The target, an endonuclease from Bacteroidota: MKYYVYVLKSTMIEKHYVGFSTNVPRRLREHNAGKNRSTKPYRPYEILFIEAFDNKEGALSREKFLKSGQGREYIKKASWRNPPEADRLNTSPPMAGRI

The starting antibody Fv: VH: QVQLVQSGAEVKKPGASVKVSCKASGYTFTDNLIHWVRQAPGQGLEWMGRINLKGGITKYAPRLQDRVTMTRDTSTSTVYMELSSLRSEDTAVYYCARLPPQGEPTEDYWGQGTTVTVSS VL: DVVMTQSPLSLPVTLGQPASISCKSSNSLEKFGMLAYLNWFQQRPGQSPRRLIYEASKRDSGVPDRFSGSGSGTDFTLKISRVEAEDVGVYYCMQNFQSVYTFGQGTRLEIK

This is the structural model for those sequences.
Amino acid sequence: MKYYVYVLKSTMIEKHYVGFSTNVPRRLREHNAGKNRSTKPYRPYEILFIEAFDNKEGALSREKFLKSGQGREYIKKASWRNPPEADRLNTSPPMAGRI
Amino acid sequence: QVQLVQSGAEVKKPGASVKVSCKASGYTFTDNLIHWVRQAPGQGLEWMGRINLKGGITKYAPRLQDRVTMTRDTSTSTVYMELSSLRSEDTAVYYCARLPPQGEPTEDYWGQGTTVTVSS
Amino acid sequence: DVVMTQSPLSLPVTLGQPASISCKSSNSLEKFGMLAYLNWFQQRPGQSPRRLIYEASKRDSGVPDRFSGSGSGTDFTLKISRVEAEDVGVYYCMQNFQSVYTFGQGTRLEIK
Repeated sequence: MKYYVYVLKSTMIEKHYVGFSTNVPRRLREHNAGKNRSTKPYRPYEILFIEAFDNKEGALSREKFLKSGQGREYIKKASWRNPPEADRLNTSPPMAGRI
Repeated sequence: QVQLVQSGAEVKKPGASVKVSCKASGYTFTDNLIHWVRQAPGQGLEWMGRINLKGGITKYAPRLQDRVTMTRDTSTSTVYMELSSLRSEDTAVYYCARLPPQGEPTEDYWGQGTTVTVSS
Repeated sequence: DVVMTQSPLSLPVTLGQPASISCKSSNSLEKFGMLAYLNWFQQRPGQSPRRLIYEASKRDSGVPDRFSGSGSGTDFTLKISRVEAEDVGVYYCMQNFQSVYTFGQGTRLEIK
């Protein structure tokens, strides 16, 4: 079973949302349908990037990192890049401190 | 019903700029994205970028990002696309469009198109 | 950037016969549990484009069921089971994976 950490970017204001799911397409639809109170005011959102994990613990640790101050800096510098970079971040426990 | 009405045809010389407007009406609060797509004569569609009508955040096609600017006026529900340093290759019909976000089932809506001709 | 390549670029078809249009992406449009972000557009002569298919295979409202989309990964197909006169026009595939939108070159469908 794959677990996904996803980062959404608001198209309305400079704001992102970090989430975790086994079904990202459904969660994106829920966000843009107004079913999440924190994202609802700033819809629509677009996927900035997604990272895959083989276990839940890795995904949760990565989600926590991306919600941290260092994670925000990582997200600021992130542009869409093809998954090879995401795959490397997925090799084991979270890679804290990465830019 | 959603309508996108664009400004009229333009004739420009190389090196000039053009600014095309797109007025949205009937547009719902949740469908704030307006895209610009152009089509050279006899050629295919090229996505230029998009702007959030309400918030003003833009994303541009990498090939055009140094020449294209999109802005909006929320009081008139109007978006603008400006293309600078025009060349003959920029001769095209320019469309504004509401294209649904990734995976959204909502319908697309297109303006009528604006012909921009670049000639000496 | 993702490149979308269509074939054929010109497709003459006899009325009532099937038509098939291919679209190939340079990168997979299905990664990390994501659905294919592949769309098909129709542009009738003198008109603005119109979306027919989203998520590779889902028809938009009001699109006749003679249109069907299929494919996954990098290879996608639009089929028209029985071409009608109103189907004349240019067909584009388009990907919108991660907010960058890329069109194929277009396939011009004509009646023989």

Antibody residues carry H: or L: for the heavy or light chain and are numbered sequentially along each; residues without a prefix belong to the target. At the starting site, H:Leu33 lies against Thr11 and Pro44, while CDR-H2 covers the loop from Thr11 to Glu14. On a target strand, Glu46 forms a salt bridge with H:Arg50, and the backbone of Leu48 hydrogen-bonds to L:Gln98. CDR-L1 reaches Tyr4, Pro25 and Asp87, and L:Glu55 pairs with Arg29.

Nothing here was measured: the structures and the effects on binding are all computed predictions. Each design applies its swaps to the parent sequence, the best one so far.

Following H:p.Gly55Gln and H:p.Glu104Tyr, predicted binding is greatly reduced. In the parent, H:Gly55 in CDR-H2 just brushes Met12, and H:Glu104 in CDR-H3 grazes Arg29 and Asn32. The variant cannot be placed reliably on the target, so there are no new contacts to read. Glycine may allow a backbone shape that glutamine resists, but either swap could be responsible.

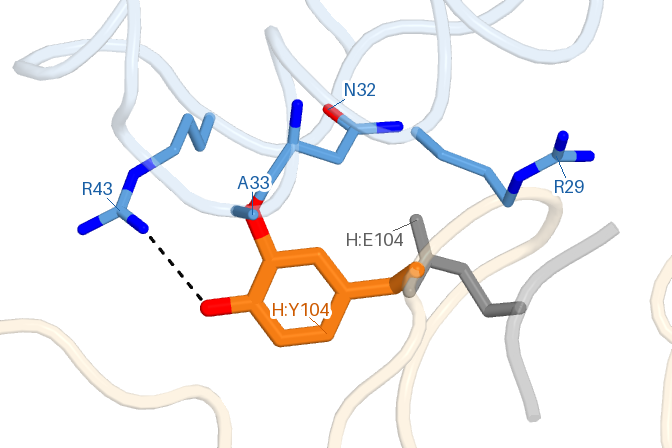
H:p.Glu104Tyr near Arg29, Asn32 and Ala33, with the old side chain gray, the new one orange and target residues blue. In every panel, a dashed line is a polar contact in that particular model; the text follows the consensus of the predictions, so the two can differ.

The pair H:p.Gly55Phe and L:p.Ser99Asp is worth a look, because it severely impairs modelled binding. L:Ser99 in CDR-L3 normally hydrogen-bonds to Glu46, and an aspartate would set one carboxylate against another. Phenylalanine also adds considerable bulk beside Met12. No convincing complex emerges, so repulsion and crowding are both inferences.

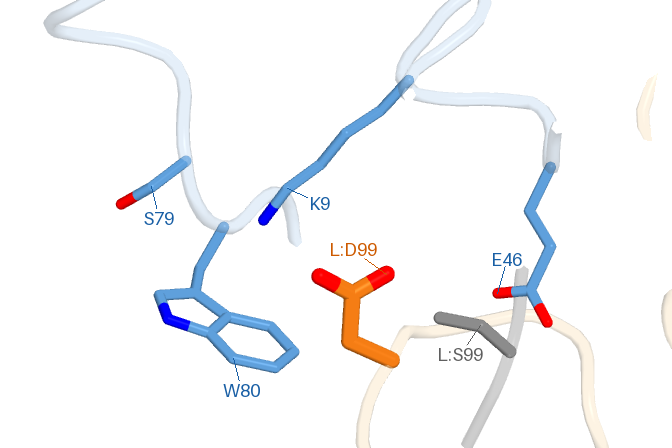
L:p.Ser99Asp, shown with Lys9, Glu46, Ser79 and Trp80.

In comparison to the parent sequence, the design carrying H:p.Arg50Gly and L:p.Tyr37Arg shows a large loss of predicted affinity. Glycine cannot make the salt bridge to Glu46, and the new arginine brings a charge where L:Tyr37 skimmed the nonpolar Pro25, Leu28 and Ile47. Either could be costly, though the variant's placement is too uncertain to say more.

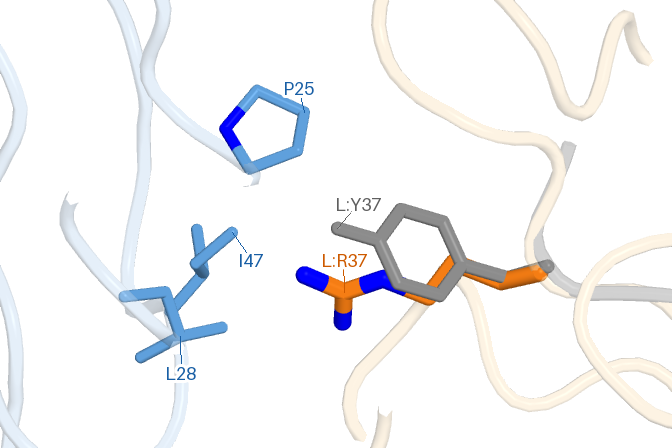
L:p.Tyr37Arg laid onto the parent's pose, beside Pro25, Leu28 and Ile47.

With H:p.Gly103Asn and L:p.Lys31Phe, the antibody is predicted to bind more tightly. H:Gly103 only grazed Arg29, whereas the asparagine hydrogen-bonds to the backbone of Pro25. L:Lys31 had no stable partner, whereas the phenylalanine settles on Ile47 and Ile50, a hydrophobic patch well suited to an aromatic ring. The pose shifts as well: L:Met34 gains Tyr4, H:Ile57 leaves Thr11, and L:Ser99 loses its hydrogen bond to Glu46. The credit cannot be divided, and both swaps are carried forward.

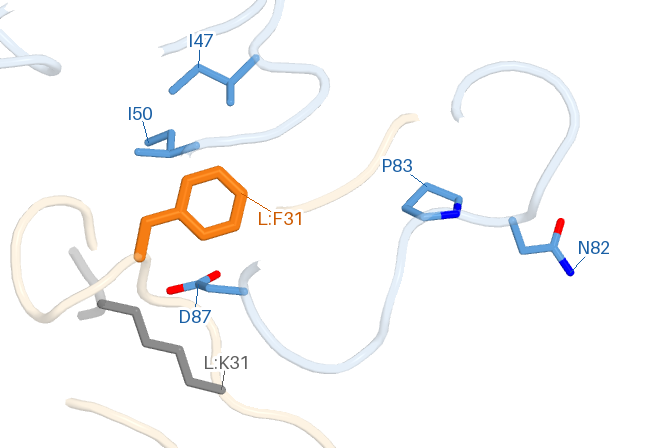
L:p.Lys31Phe with Ile47, Ile50, Asn82, Pro83 and Asp87.

Following H:p.Thr30Tyr and L:p.Met34Arg, computed binding is reduced. The tyrosine turns a glancing contact with Arg43 into proper packing. However, L:Met34 lay against Tyr4, Val24 and Pro25, and the arginine holds none of them. Giving up that largely nonpolar patch probably outweighs what CDR-H1 gains, and the parent stands.

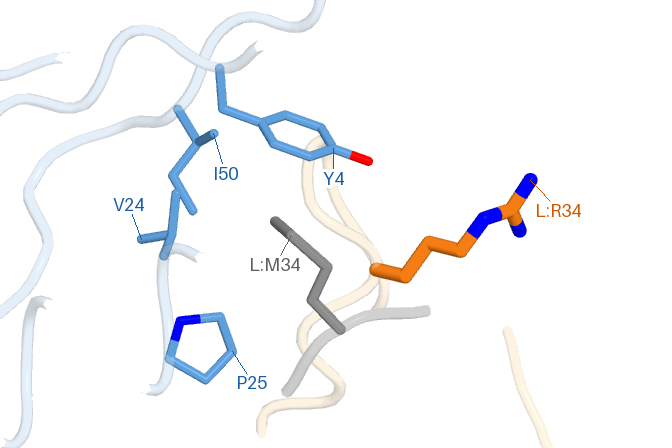
L:p.Met34Arg beside Tyr4, Val24, Pro25 and Ile50.

Combining H:p.Asn52Val with H:p.Lys54Tyr deserves a look, as it sharply impairs predicted binding. H:Asn52 hydrogen-bonds to the backbone and side chain of Thr11 and, like H:Lys54, rests against Met12. A valine side chain cannot supply those bonds, which is a plausible cause. There is no trustworthy pose to confirm it, and the tyrosine may contribute.

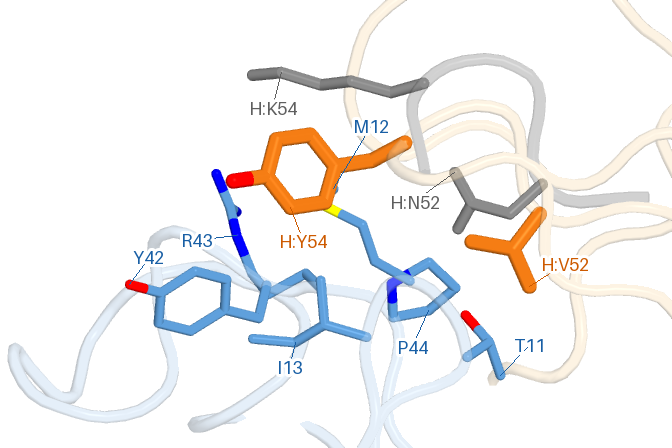
H:p.Asn52Val and H:p.Lys54Tyr laid onto the parent's pose, near Thr11, Met12 and Ile13.

Relative to the parent sequence, the design with H:p.Leu33Val and H:p.Ile57Val shows a loss of modelled affinity. Both valines keep the old partners, Thr11 and Pro44 for H:Val33 and Met12 and Ile13 for H:Val57, and L:Phe97 even picks up Pro83. The contacts do not explain the loss; shorter side chains may simply fit less snugly.

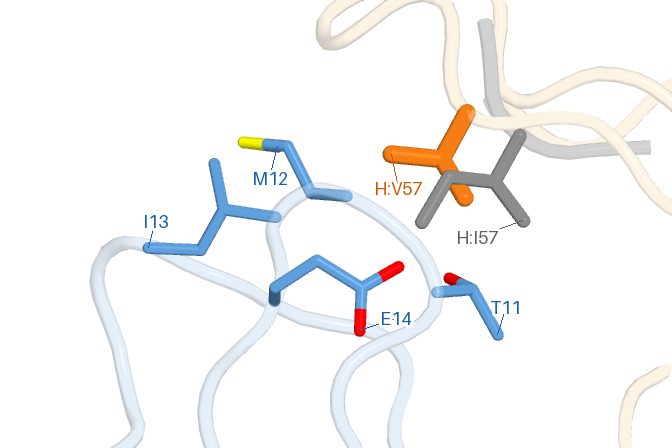
H:p.Ile57Val along the target loop from Thr11 to Glu14.

With L:p.Phe32Leu and L:p.Met34Gly, the antibody is expected to bind less tightly. L:Phe32 spanned Tyr4, Ile50, Ala52 and Asp87, and leucine retains only Tyr4 and Ala52. Glycine gives up the methionine's hold on Tyr4, Val24 and Pro25, and the pose moves. Both swaps remove nonpolar bulk from CDR-L1, where the target seems to reward it.

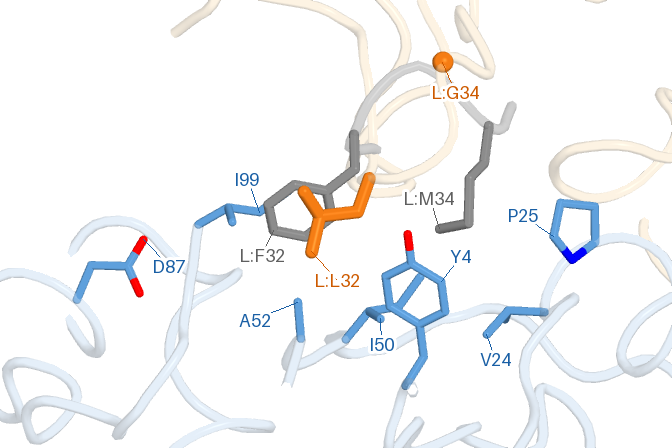
L:p.Phe32Leu and L:p.Met34Gly with Tyr4, Val24, Pro25, Ile50 and Ala52.

Following L:p.Ser28Trp and L:p.Tyr37Phe, predicted binding is enhanced. The serine made no lasting contact, but tryptophan lies across Pro83, Pro84 and Glu85, and proline rings are good partners for an indole face. L:Phe37, lacking the hydroxyl, sits against Ile47, which the tyrosine only brushed. Nearby, L:Phe31 gains Phe49 and Pro83, and L:Leu35 gains Ile47, suggesting that CDR-L1 as a whole is better seated. Both swaps enter the parent sequence.

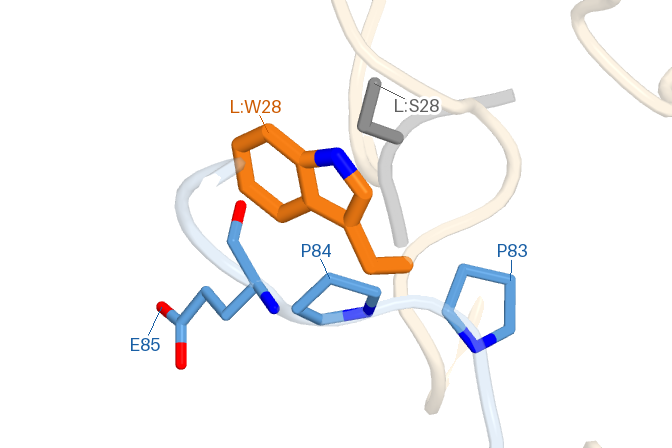
L:p.Ser28Trp beside Pro83, Pro84 and Glu85.

The design with L:p.Gly33Phe and L:p.Phe97Leu is worth examining, because it impairs computed binding. L:Gly33 grazed Asp87, and its replacement finds no steady partner. In CDR-L3, L:Leu97 touches Trp80 where the ring covered Asn82 and Pro83. Although L:Met34 gains Asn23, L:Trp28 loses Pro84 and L:Phe31 loses Ile47, so part of the cost may be disturbed packing in CDR-L1.

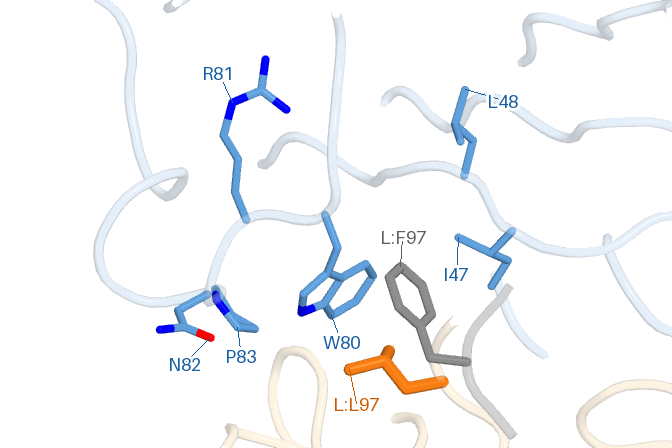
L:p.Phe97Leu with Trp80, Arg81, Asn82 and Pro83.

In comparison to the parent sequence, the design carrying H:p.Pro101Ala and H:p.Glu104Asp shows essentially no change in predicted affinity. Alanine only skims Asn32 and Pro44, where proline sat firmly against Pro44. Aspartate drops the glutamate's faint contacts with Arg29 and Asn32, and L:Phe97 leaves Asn82. These contacts apparently carry little weight, and neither swap is kept.

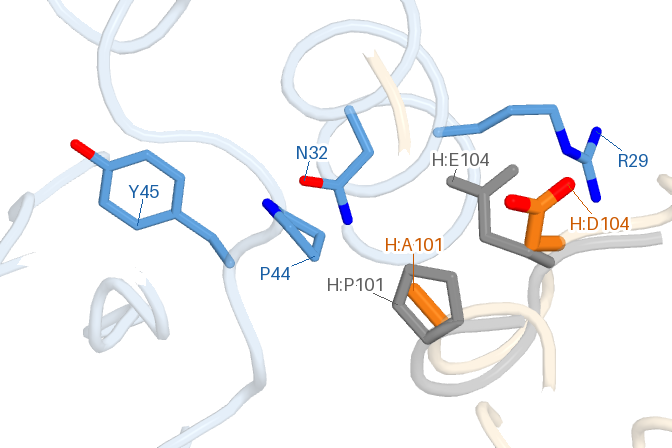
H:p.Pro101Ala and H:p.Glu104Asp near Arg29, Asn32, Pro44 and Tyr45.

With H:p.Asp31Tyr and H:p.Asn52Trp, the modelled antibody binds far less tightly. H:Tyr31 stays marginal, grazing Arg43 and Pro44 much as the aspartate grazed Pro44. H:Trp52 still meets Met12 but loses the asparagine's hydrogen bonds to Thr11, and H:Ile57 comes off Ile13. Bulk is probably a poor substitute for precise polar contacts on this loop.

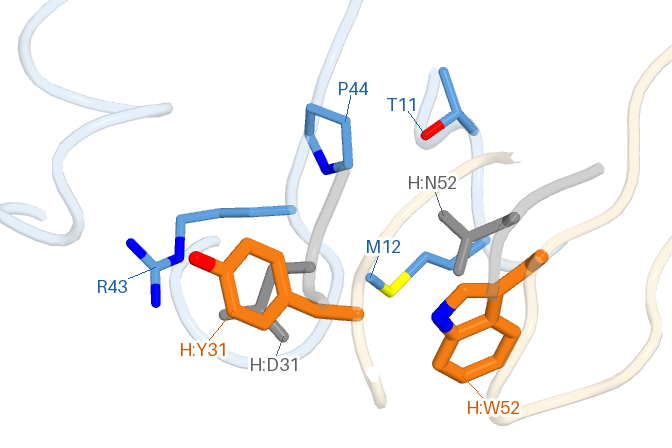
H:p.Asn52Trp and H:p.Asp31Tyr with Thr11, Met12, Arg43 and Pro44.

Following H:p.Arg50Val and H:p.Asn52Thr, predicted binding falls steeply. Valine forfeits the salt bridge to Glu46. Threonine, though small and polar, merely rests against Thr11, without the hydrogen bonds or the Met12 contact. The reach and geometry of the asparagine amide seem to matter, although this design cannot apportion the loss.

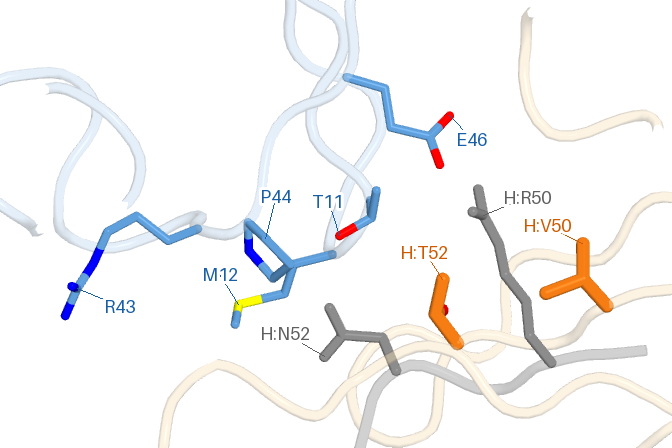
H:p.Asn52Thr and H:p.Arg50Val with Thr11, Met12 and Glu46.

Pairing H:p.Arg50Gln with L:p.Phe97Trp merits a look, because it impairs expected binding. Glutamine is neutral and shorter than arginine, and it fails to engage Glu46. Tryptophan keeps the phenylalanine's contact with Pro83 but not Asn82. The missing salt bridge is the likelier cause, in keeping with the earlier replacements of H:Arg50.

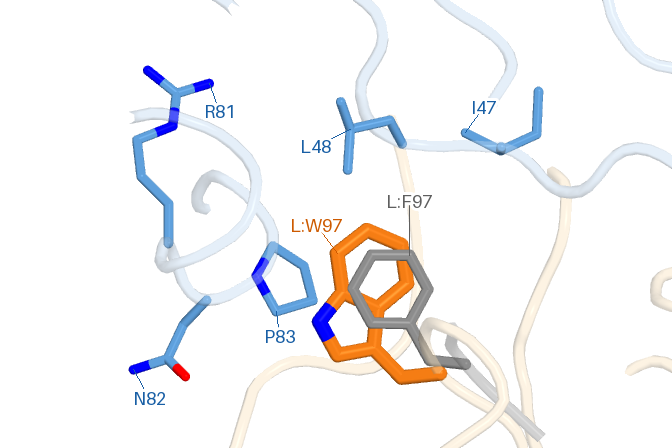
L:p.Phe97Trp near Arg81, Asn82 and Pro83.

Against the parent sequence, the design carrying L:p.Asn27Gln and L:p.Phe31Arg shows a loss of computed affinity. L:Asn27 hydrogen-bonded to Asn82, and the longer glutamine does not. L:Phe31 nestled among Ile47, Phe49, Ile50, Pro83 and Pro84, while arginine only skirts Ile50 and Asp87. L:Trp28 also loses Pro84. A charged group presumably suits this hydrophobic cluster poorly, as the original lysine also suggests.

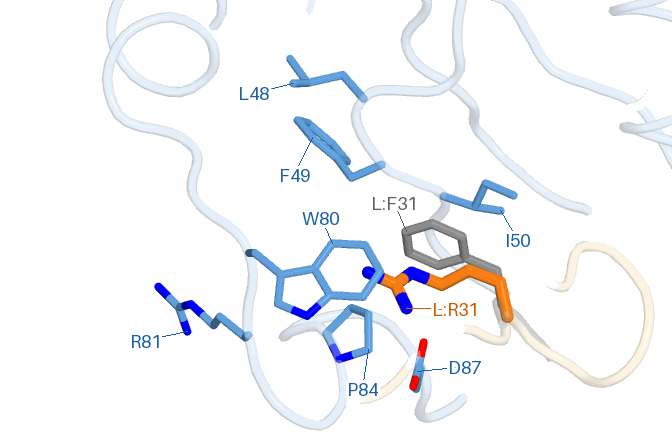
L:p.Phe31Arg with Phe49, Ile50, Pro84 and Asp87.

With H:p.Asp31Asn and H:p.Glu104Tyr, the antibody is predicted to bind more tightly. H:Asn31 brushes Pro44 just as the aspartate did. H:Tyr104 lies along Arg29, Asn32 and Ala33, covering a helix surface that glutamate hardly reached. That makes tyrosine the likelier contributor, and both swaps are carried forward. The same tyrosine was in the first design, which points toward H:p.Gly55Gln as the trouble there, though the parent has since changed.

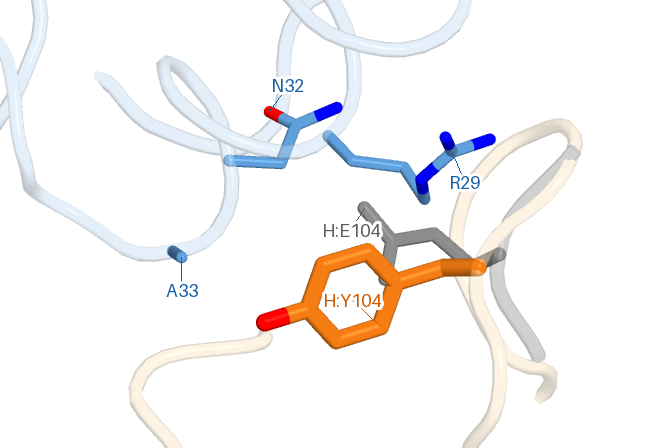
H:p.Glu104Tyr beside Arg29, Asn32 and Ala33.

Following H:p.Gln102His and H:p.Tyr104Phe, modelled binding is about the same. Phenylalanine keeps the contacts with Arg29, Asn32 and Ala33, so the ring seems to matter more than the hydroxyl. Histidine only grazes Leu28, giving up the glutamine's packing against Glu46 and its hydrogen bond to the Ile47 backbone. The contacts do not show why that costs so little. The parent is retained.

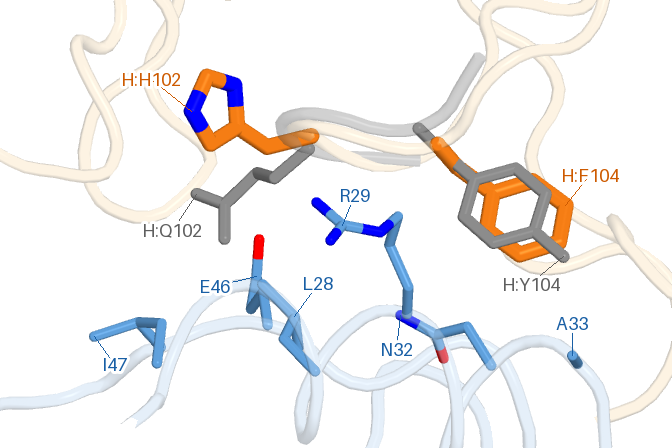
H:p.Tyr104Phe and H:p.Gln102His with Leu28, Arg29, Asn32, Ala33, Glu46 and Ile47.

The combination of H:p.Thr30Glu and H:p.Gly55Tyr is worth a look, because it impairs predicted binding. Tyrosine leans on Met12 and Ile13, where glycine scarcely reached Met12, and glutamate loses the threonine's light touch on Arg43. Meanwhile the hydrogen bonds from H:Asn32 to the Arg43 backbone and from H:Asn52 to the Thr11 side chain disappear, and H:Ile57 leaves Met12. The added packing seems to come at the neighbours' expense, and neither swap is kept.

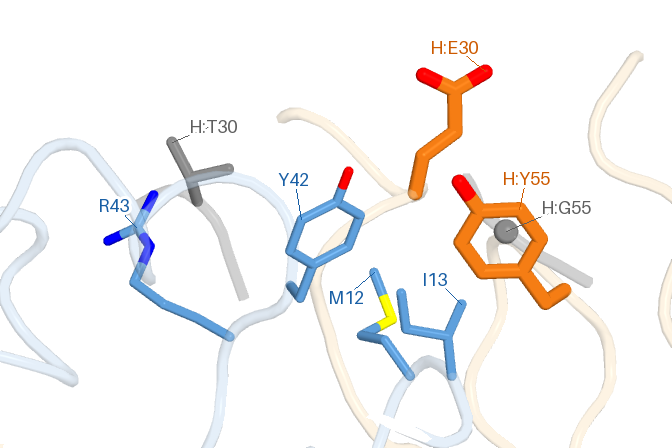
H:p.Gly55Tyr and H:p.Thr30Glu near Met12, Ile13, Tyr42 and Arg43.

The best design overall carries H:p.Asp31Asn, H:p.Gly103Asn, H:p.Glu104Tyr, L:p.Ser28Trp, L:p.Lys31Phe and L:p.Tyr37Phe. It is predicted to bind far better than the start, with a confidently modelled interface.

Its sequence: VH: QVQLVQSGAEVKKPGASVKVSCKASGYTFTNNLIHWVRQAPGQGLEWMGRINLKGGITKYAPRLQDRVTMTRDTSTSTVYMELSSLRSEDTAVYYCARLPPQNYPTEDYWGQGTTVTVSS VL: DVVMTQSPLSLPVTLGQPASISCKSSNWLEFFGMLAFLNWFQQRPGQSPRRLIYEASKRDSGVPDRFSGSGSGTDFTLKISRVEAEDVGVYYCMQNFQSVYTFGQGTRLEIK

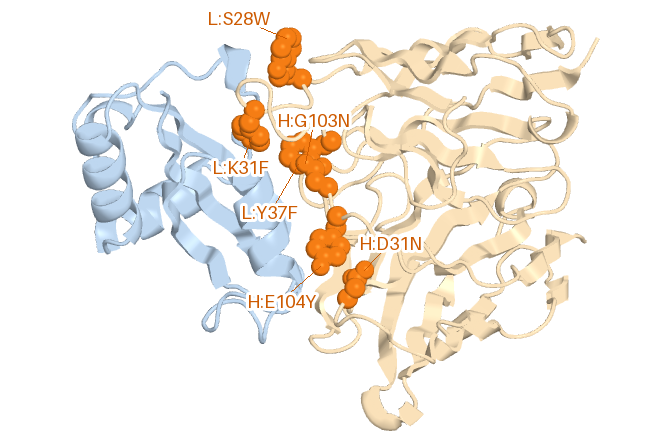
The whole final complex, with the target pale blue, the antibody pale orange and side chains that differ from the start as orange spheres.

Since the swaps came in pairs, preferences at single positions remain inferences. The predictions favor a precise polar anchor in the heavy chain: H:Arg50 for Glu46 and H:Asn52 for Thr11, flanked by the full bulk of H:Leu33 and H:Ile57, with H:Gly55 left alone. In CDR-H3 they favor an aromatic ring, H:Tyr104 or H:Phe104, against the helix bearing Arg29.

From the light chain they favor broad hydrophobic coverage: L:Trp28 over Pro83 and Pro84; L:Phe31, L:Phe32 and L:Phe37 along the strand from Ile47 to Ala52; L:Met34 against Tyr4, Val24 and Pro25; and L:Phe97 beside Asn82. They disfavor placing charges on these nonpolar patches, trimming the side chains that cover them, and adding bulk to CDR-H2 at the cost of its hydrogen bonds to Thr11.